# Nanobody mutations against a Bacteroidota cyclophilin-like protein

The starting design is a 117-residue nanobody that sits against a largely helical patch of a cyclophilin-like domain-containing protein from Bacteroidota.

Target sequence, possibly a single domain: MKIRIKGNSVRLRLTKSDVQALRETGNVSESTVISPGNIFTYILQKNTEAPRMYCSFSEGKMTVHLPHDKLCTLIYTEEIGVQDYAENGQEGGLFLLVEKDLKCLDTTSEDQSDMFDNPKTSC

Starting nanobody: QLQLVESGGGLVQAGGSLRLSCTASGSSKYYGWFRQGPGKEREFVASIRVRDGKTYYVDSVKGRFTISRDNAKNTLYLQMNSLKSEDTAVYYCAAFEFTSPSEIVHWGKGTRVTVSS

A model of the two together, with the target as the first chain:
Amino acid sequence: MKIRIKGNSVRLRLTKSDVQALRETGNVSESTVISPGNIFTYILQKNTEAPRMYCSFSEGKMTVHLPHDKLCTLIYTEEIGVQDYAENGQEGGLFLLVEKDLKCLDTTSEDQSDMFDNPKTSC
Amino acid sequence: QLQLVESGGGLVQAGGSLRLSCTASGSSKYYGWFRQGPGKEREFVASIRVRDGKTYYVDSVKGRFTISRDNAKNTLYLQMNSLKSEDTAVYYCAAFEFTSPSEIVHWGKGTRVTVSS
């Protein structure tokens, strides 16, 4: 699972294995040791009680919560991704995007074997 | 082999109502309705969790559509009120579980709903 943070925007990109884990266990987690004793963890969490997507952050863990309808769309349809805006105390809120990680046909410096097929001919 | 048979589709005027039915030949953790409009991808509409009867809806149908289930008949219903032209689609009954293993989603053949203005 990849994360991109830019301004008031959080984007998660899921491999095939990530989508399978989300389906089977209800969450996908990735951790990075930023410096000695300092771990950043980002989590995509199924939350069928939530009315909308939102993001929580506590104890070095950023959790993006995925409501039932968004989960069903992501897993059981051909939609590339799901999105929402969450309240964060800033004007316009936090943009949340969760999408399938699409293969790039033109350029690759990474292993794409677990990525989704891209309907476009180029990135 | 879980099989799903939809019925109740048809032509209806905008603002009208229609009830879809789906009879299941087996058991699942979730039953739901998905739809595919002309030239569109299949989208989630509504689902019900068998364990406790909790229901879920896509925002565009909240307050207009009601999903329900008759356990004795193993029949799923979708009551569609205040229909709009955007609701025109083939509606698919689905049985699904979020867990492995093999058959994660079973689909019906679909029933066509056309909403005329």

Target H68 is surrounded by nanobody Y30, F44, S47, Y56 and F98. Target Y76 meets nanobody F34 and much of CDR3, the third binding loop. At the rim, nanobody K54 pairs with target E49.

All structures and binding effects here are computed predictions, not measurements. Each mutant is built on and compared with the template, the best design so far. Mutations are always in the nanobody, and target residues are labelled as such. Numbering is sequential, not an antibody scheme.

## Y30T + Y56N

Y30 in CDR1 and Y56 just past CDR2 both rest against target H68. The mutant looks like a far worse predicted binder than the template and has no reliable pose. The smaller polar side chains probably cannot enclose the histidine as the rings do.

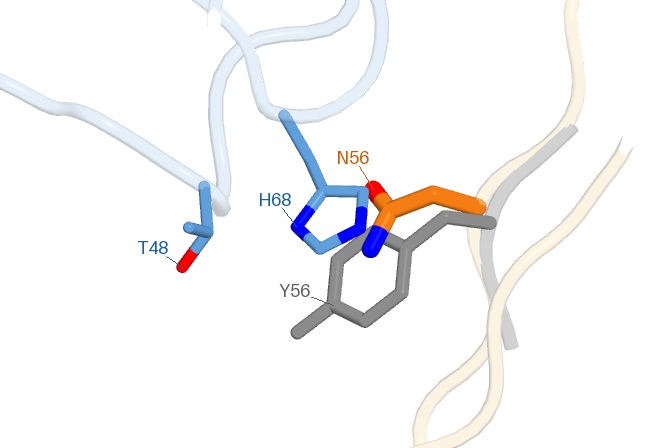
Y56N overlaid on the template pose near target T48 and H68, with the old side chain gray, the new one orange and target residues blue. Here and below, any dashes link polar atoms that lie close in one sampled model; a bond that most other predictions lack is treated as absent in the text.

## S100R + V105I

In CDR3, S100 touches target E24 and V105 touches target Y76. Predicted binding is on par with the template's, and neither mutation is kept. I105 preserves the tyrosine contact, while R100 only grazes target E24, so the added charge apparently finds no firm partner.

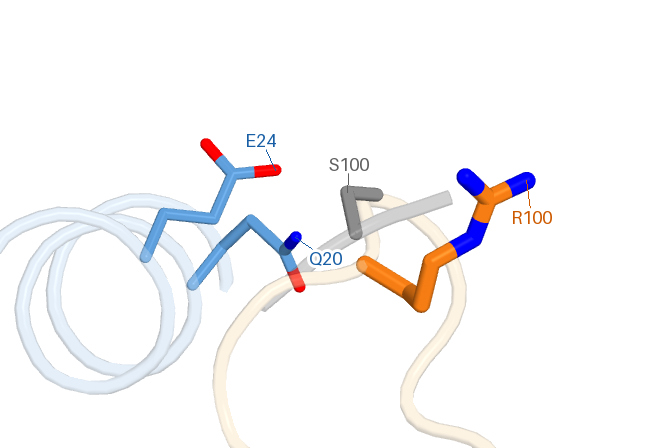
S100R beside target Q20 and E24.

## Y56T + F96V + F98S

Y56 contacts target H68, F96 covers target C72 and Y76, and F98 spans target K46, H68, L71, C72, I75 and Y76. Following these mutations, modelled binding is sharply reduced. No dependable pose emerges, plausibly because removing three rings strips away too much packing surface.

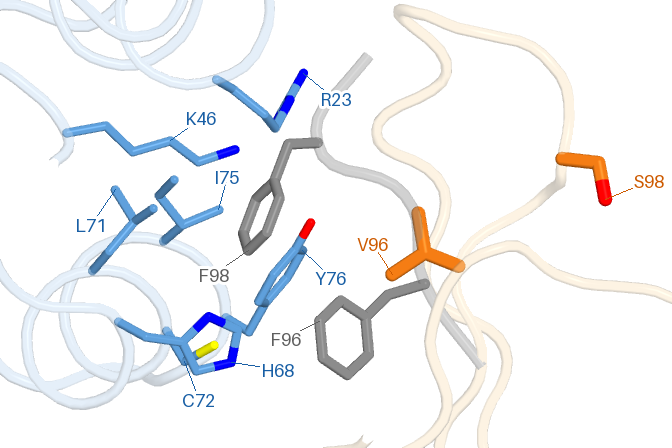
F98S and F96V overlaid on the template pose, with target H68, L71, C72 and Y76.

## F98T + I104Y

F98 lies across the target helix that carries H68 and Y76, and I104 touches target R23 and Y76. The pair seems binding-neutral in the prediction, so the template stays.

T98 keeps contact with target K46 and L71 and hydrogen-bonds to that lysine, while Y104 only brushes target Y76. Nearby, T99 gains contact with target T25 and a hydrogen bond to target K46, and S100 bonds backbone to backbone with target R23. These additions may offset the lost packing.

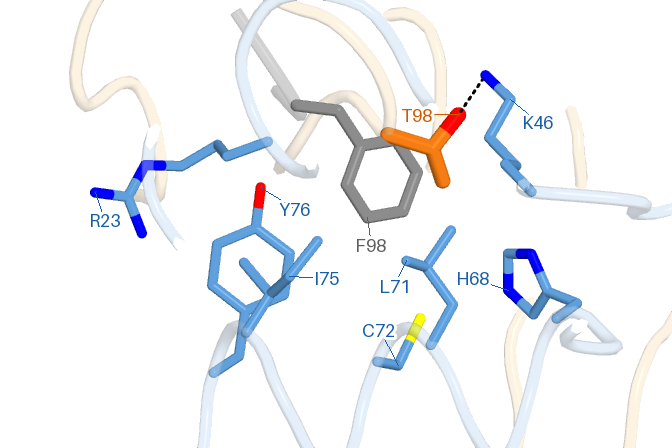
F98T among target K46, H68, L71 and Y76.

## F96L + S100R

F96 sits on target C72 and Y76, and S100 on target E24. The mutations leave the nanobody less sticky in the model, with its placement uncertain. S100R was tolerated alongside V105I, so suspicion falls on losing the flat F96 ring, though F96L is not tested alone.

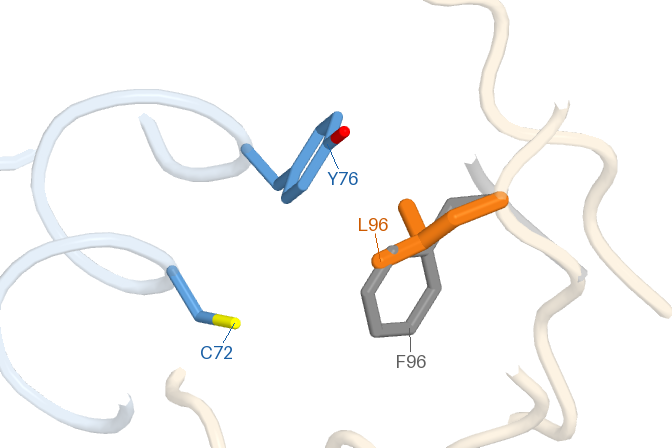
F96L overlaid on the template pose at target C72 and Y76.

## Y56R

Y56 leans on target H68. The arginine mutant looks like a worse binder in the prediction and lacks a trustworthy pose. A flexible, charged chain is probably a poor substitute for a ring beside the histidine.

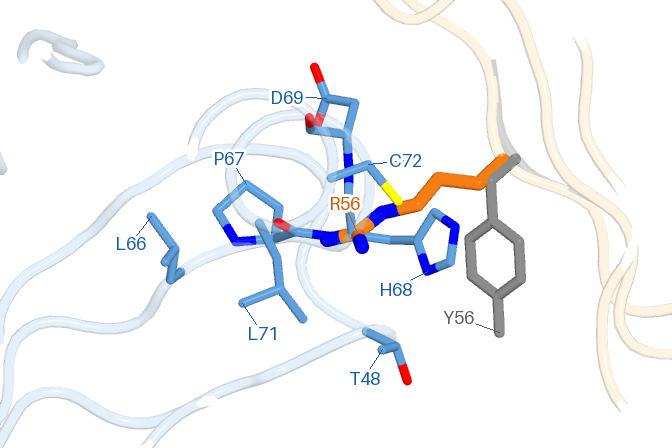
Y56R overlaid on the template pose near target T48, H68 and D69.

## Y30K

Y30 also flanks target H68. Computed binding after Y30K is far worse than the template's, and no clear pose is found. This single mutation shows that the position matters, likely because a ring offers the histidine a broad surface that lysine lacks.

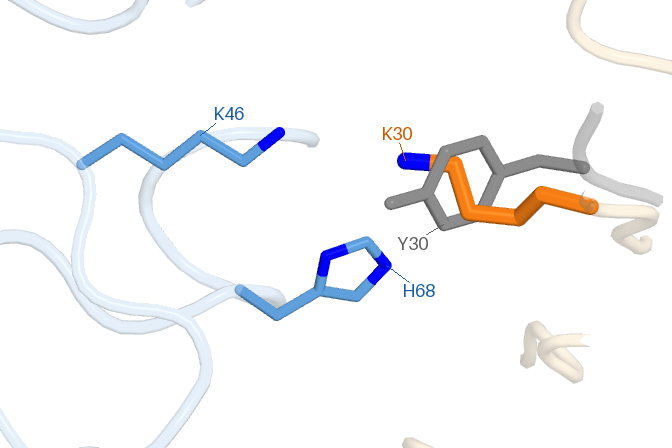
Y30K beside target K46 and H68.

## K54H + E97I + T99K

K54 forms a salt bridge with target E49, the E97 backbone hydrogen-bonds to target Y76, and T99 skims target R23 and E24. Following the changes, predicted binding drops steeply and the pose is unresolved. Mostly neutral histidine could weaken the salt bridge, and K99 could repel target R23, but the effects cannot be separated.

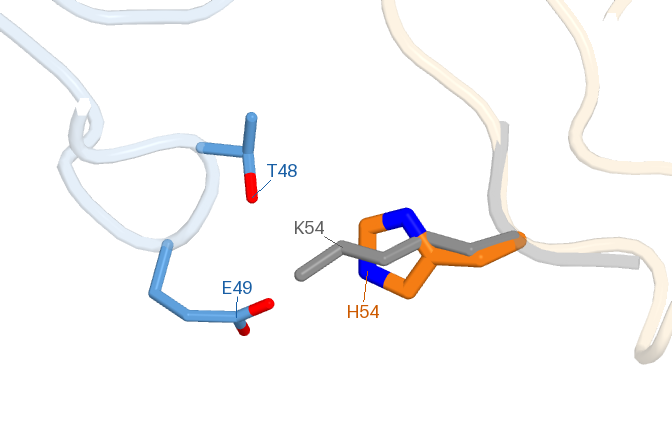
K54H overlaid on the template pose near target T48 and E49.

## Y56N + F98V

Both old residues touch target H68, and F98 extends along the helix to target Y76. This pair seems to hurt modelled binding badly, leaving no reliable pose. A smaller residue at 98 was tolerated in F98T + I104Y, so losing Y56, or both rings together, is the likelier cause.

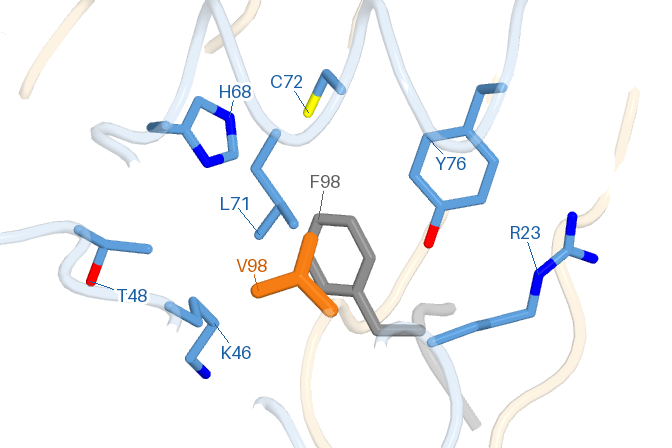
F98V among target K46, H68, L71, C72 and Y76.

## S47R + R49K + Y56F

S47 hydrogen-bonds to target H68, Y56 lies against the same residue, and R49 in CDR2 lightly touches target T48 and E49. The mutations make the nanobody far less sticky in the model, with no convincing placement. Arginine may be too bulky for the serine's niche, although the other changes could contribute.

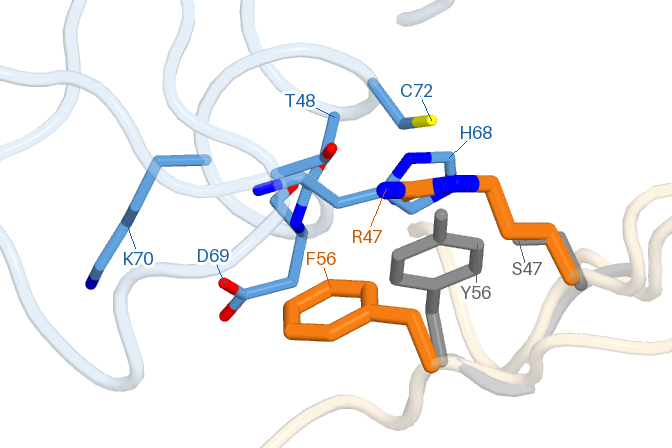
S47R and Y56F overlaid on the template pose near target H68, D69 and C72.

## E97D

E97 hydrogen-bonds to target Y76 through its backbone. The E97D mutant looks like a better predicted binder and becomes the template. D97 makes only marginal contact with target Y76 in this model, so the contacts do not explain the gain. The shorter acid may favor a useful CDR3 shape.

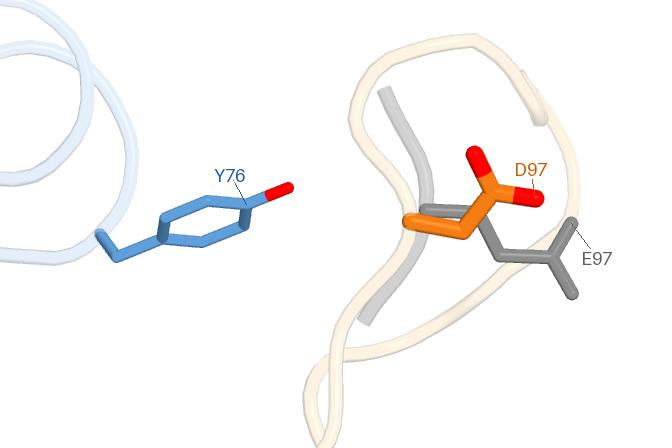
E97D beside target Y76.

## T99W

T99 lies just within reach of target R23 and E24. Expected binding after T99W is far worse than the template's, and the pose is uncertain. Tryptophan may be too large for this edge of the site.

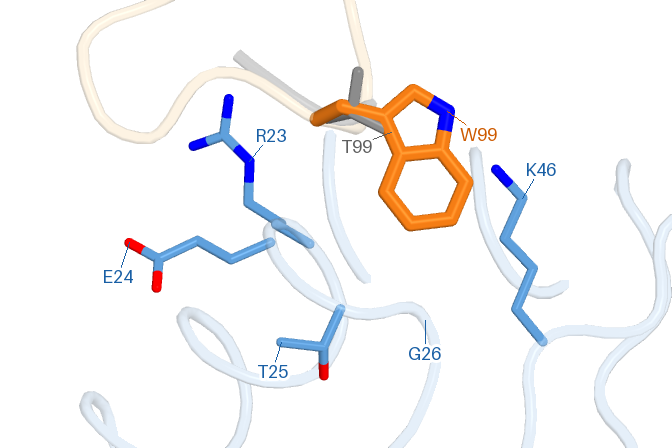
T99W near target R23, E24, T25 and K46.

## R51G + S100Q

R51 in CDR2 has no consistent target contact, and S100 now grazes target R23. Following these mutations, predicted binding is enhanced, and both join E97D in the template. G51 still has no steady partner and Q100 still only grazes target R23, leaving the gain unexplained by these contacts. Altered loop flexibility or charge is one possibility.

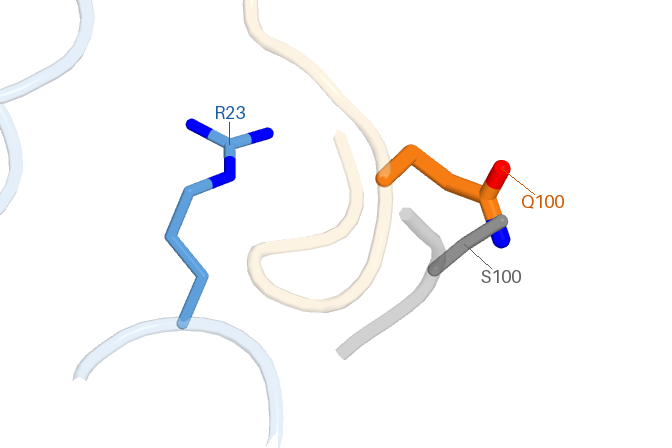
S100Q beside target R23.

## R49N + D97E + T99S

In this template, R49 forms a salt bridge with target E49, the D97 backbone bonds to target Y76, and T99 brushes target R23. The combination seems to hurt computed binding severely, and no firm pose results. It removes a charge pair and reverses the helpful E97D, either of which could contribute.

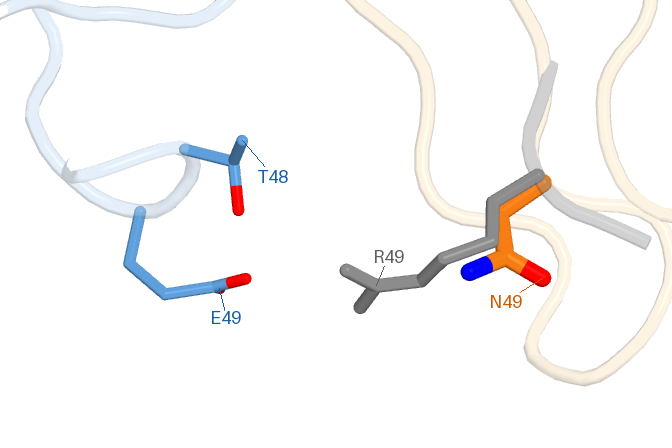
R49N overlaid on the template pose near target T48 and E49.

## D97F

D97 holds target Y76 by a backbone hydrogen bond. D97F renders the nanobody less sticky in the prediction. F97 makes no lasting target contact, suggesting that the side chain here influences how the loop presents its backbone.

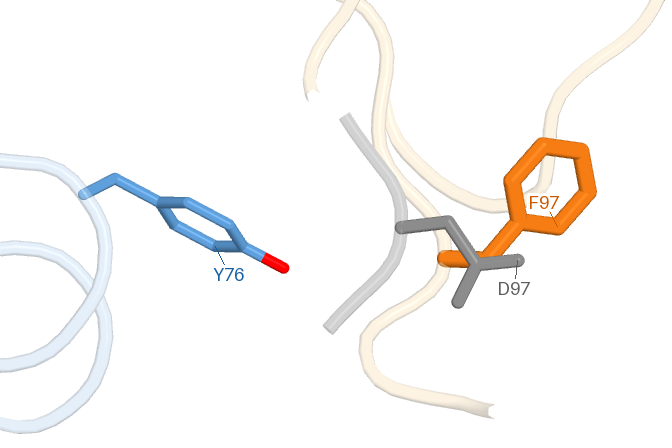
D97F near target Y76.

## Y56N + D97E + P101Y

Y56 rests on target T48 and H68, the D97 backbone bonds to target Y76, and P101 skims target R23. The mutant looks like a far worse predicted binder and cannot be placed reliably. Losing Y56 and undoing E97D are both plausible causes, while the effect of P101Y is unknown.

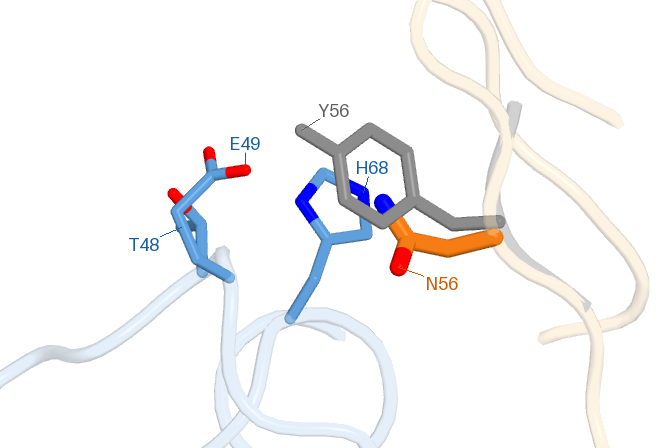
Y56N overlaid on the template pose near target T48, E49 and H68.

## R49Q

Nanobody R49 pairs with the carboxylate of target E49. Modelled binding after R49Q is far worse than the template's, with no dependable pose. Glutamine can hydrogen-bond but carries no charge, which points to the salt bridge as the important feature.

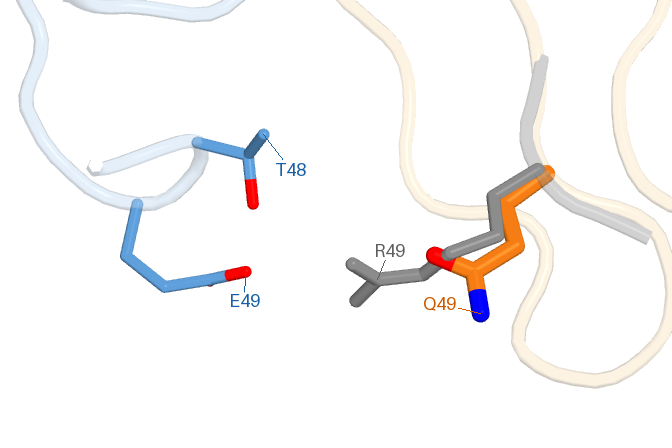
R49Q overlaid on the template pose near target T48 and E49.

## K54R + F98L + T99N

K54 forms a salt bridge with target E49, F98 covers target H68, L71, C72, I75 and Y76, and T99 grazes target R23. Following these mutations, predicted binding improves, and all three enter the template.

R54 keeps the salt bridge and adds a hydrogen bond to the backbone of target E49. L98 contacts only target L71, while N99 hydrogen-bonds to target K46. The Q100 backbone gains a bond to target Y76 and P101 settles against target R23, although F44 loses contact with target H68. A smaller residue at 98 may let CDR3 reseat and form polar contacts, but no one mutation can be credited.

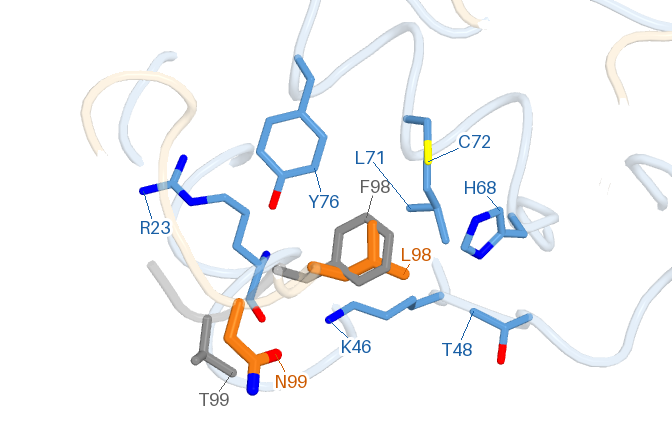
F98L and T99N among target R23, K46, H68, L71 and Y76.

## Q100S

The Q100 backbone hydrogen-bonds to target Y76. Restoring serine seems to hurt predicted binding, so Q100 stays. The S100 backbone bonds to target R23 instead. L98 shifts from target L71 to Y76, P101 shifts from target R23 to E24, S102 leaves target Y76, and F44 regains target H68. Glutamine thus appears to help by positioning the loop.

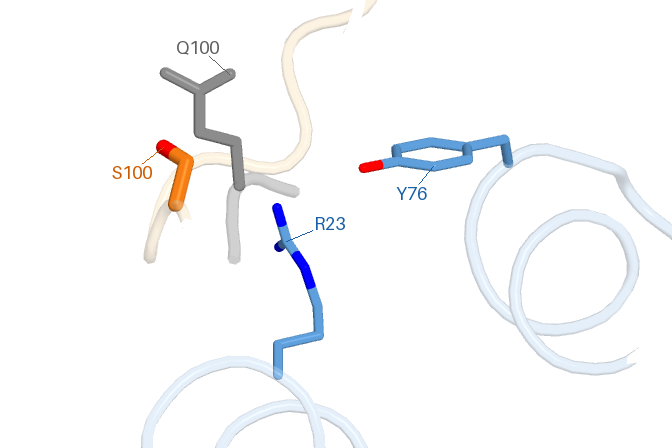
Q100S with target R23 and Y76.

## Final design: R51G + K54R + E97D + F98L + T99N + S100Q

The best design is predicted to bind far better than the start, with moderate confidence in its modelled interface.

Final sequence: QLQLVESGGGLVQAGGSLRLSCTASGSSKYYGWFRQGPGKEREFVASIRVGDGRTYYVDSVKGRFTISRDNAKNTLYLQMNSLKSEDTAVYYCAAFDLNQPSEIVHWGKGTRVTVSS

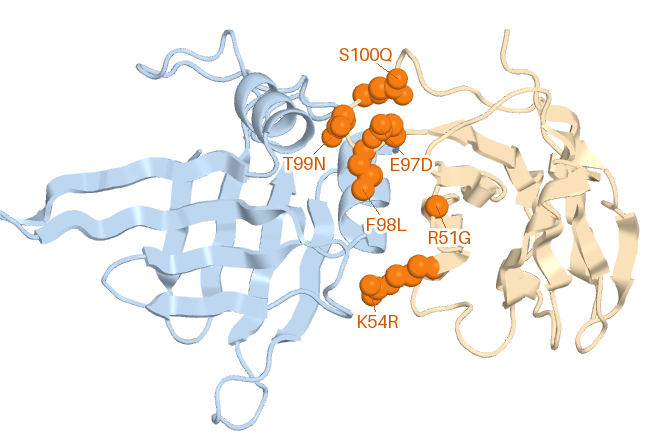
The final complex, with the target pale blue, the nanobody pale orange and mutated side chains as orange spheres.

## What this target wants

The predictions favor a binder that encloses target H68 and Y76. Around the histidine, they favor tyrosines at nanobody positions 30 and 56, with a small hydrogen-bonding serine at 47. Every mutant that replaces one of these fares worse, though S47 is never changed alone. Target C72 and Y76 are covered by the rings of F34 and F96, with V105 adding hydrophobic contact to the tyrosine. Target E49 is best served by positive charge, here arginines at 49 and 54.

In CDR3, the favored combination is a short acid at 97, leucine at 98, a compact partner for target K46 at 99, and glutamine at 100. Loop fit appears to matter more than bulk at 98. The predictions argue against neutralizing R49, placing large aromatics at 97 or 99, and trading the tyrosines around target H68 for small or charged side chains.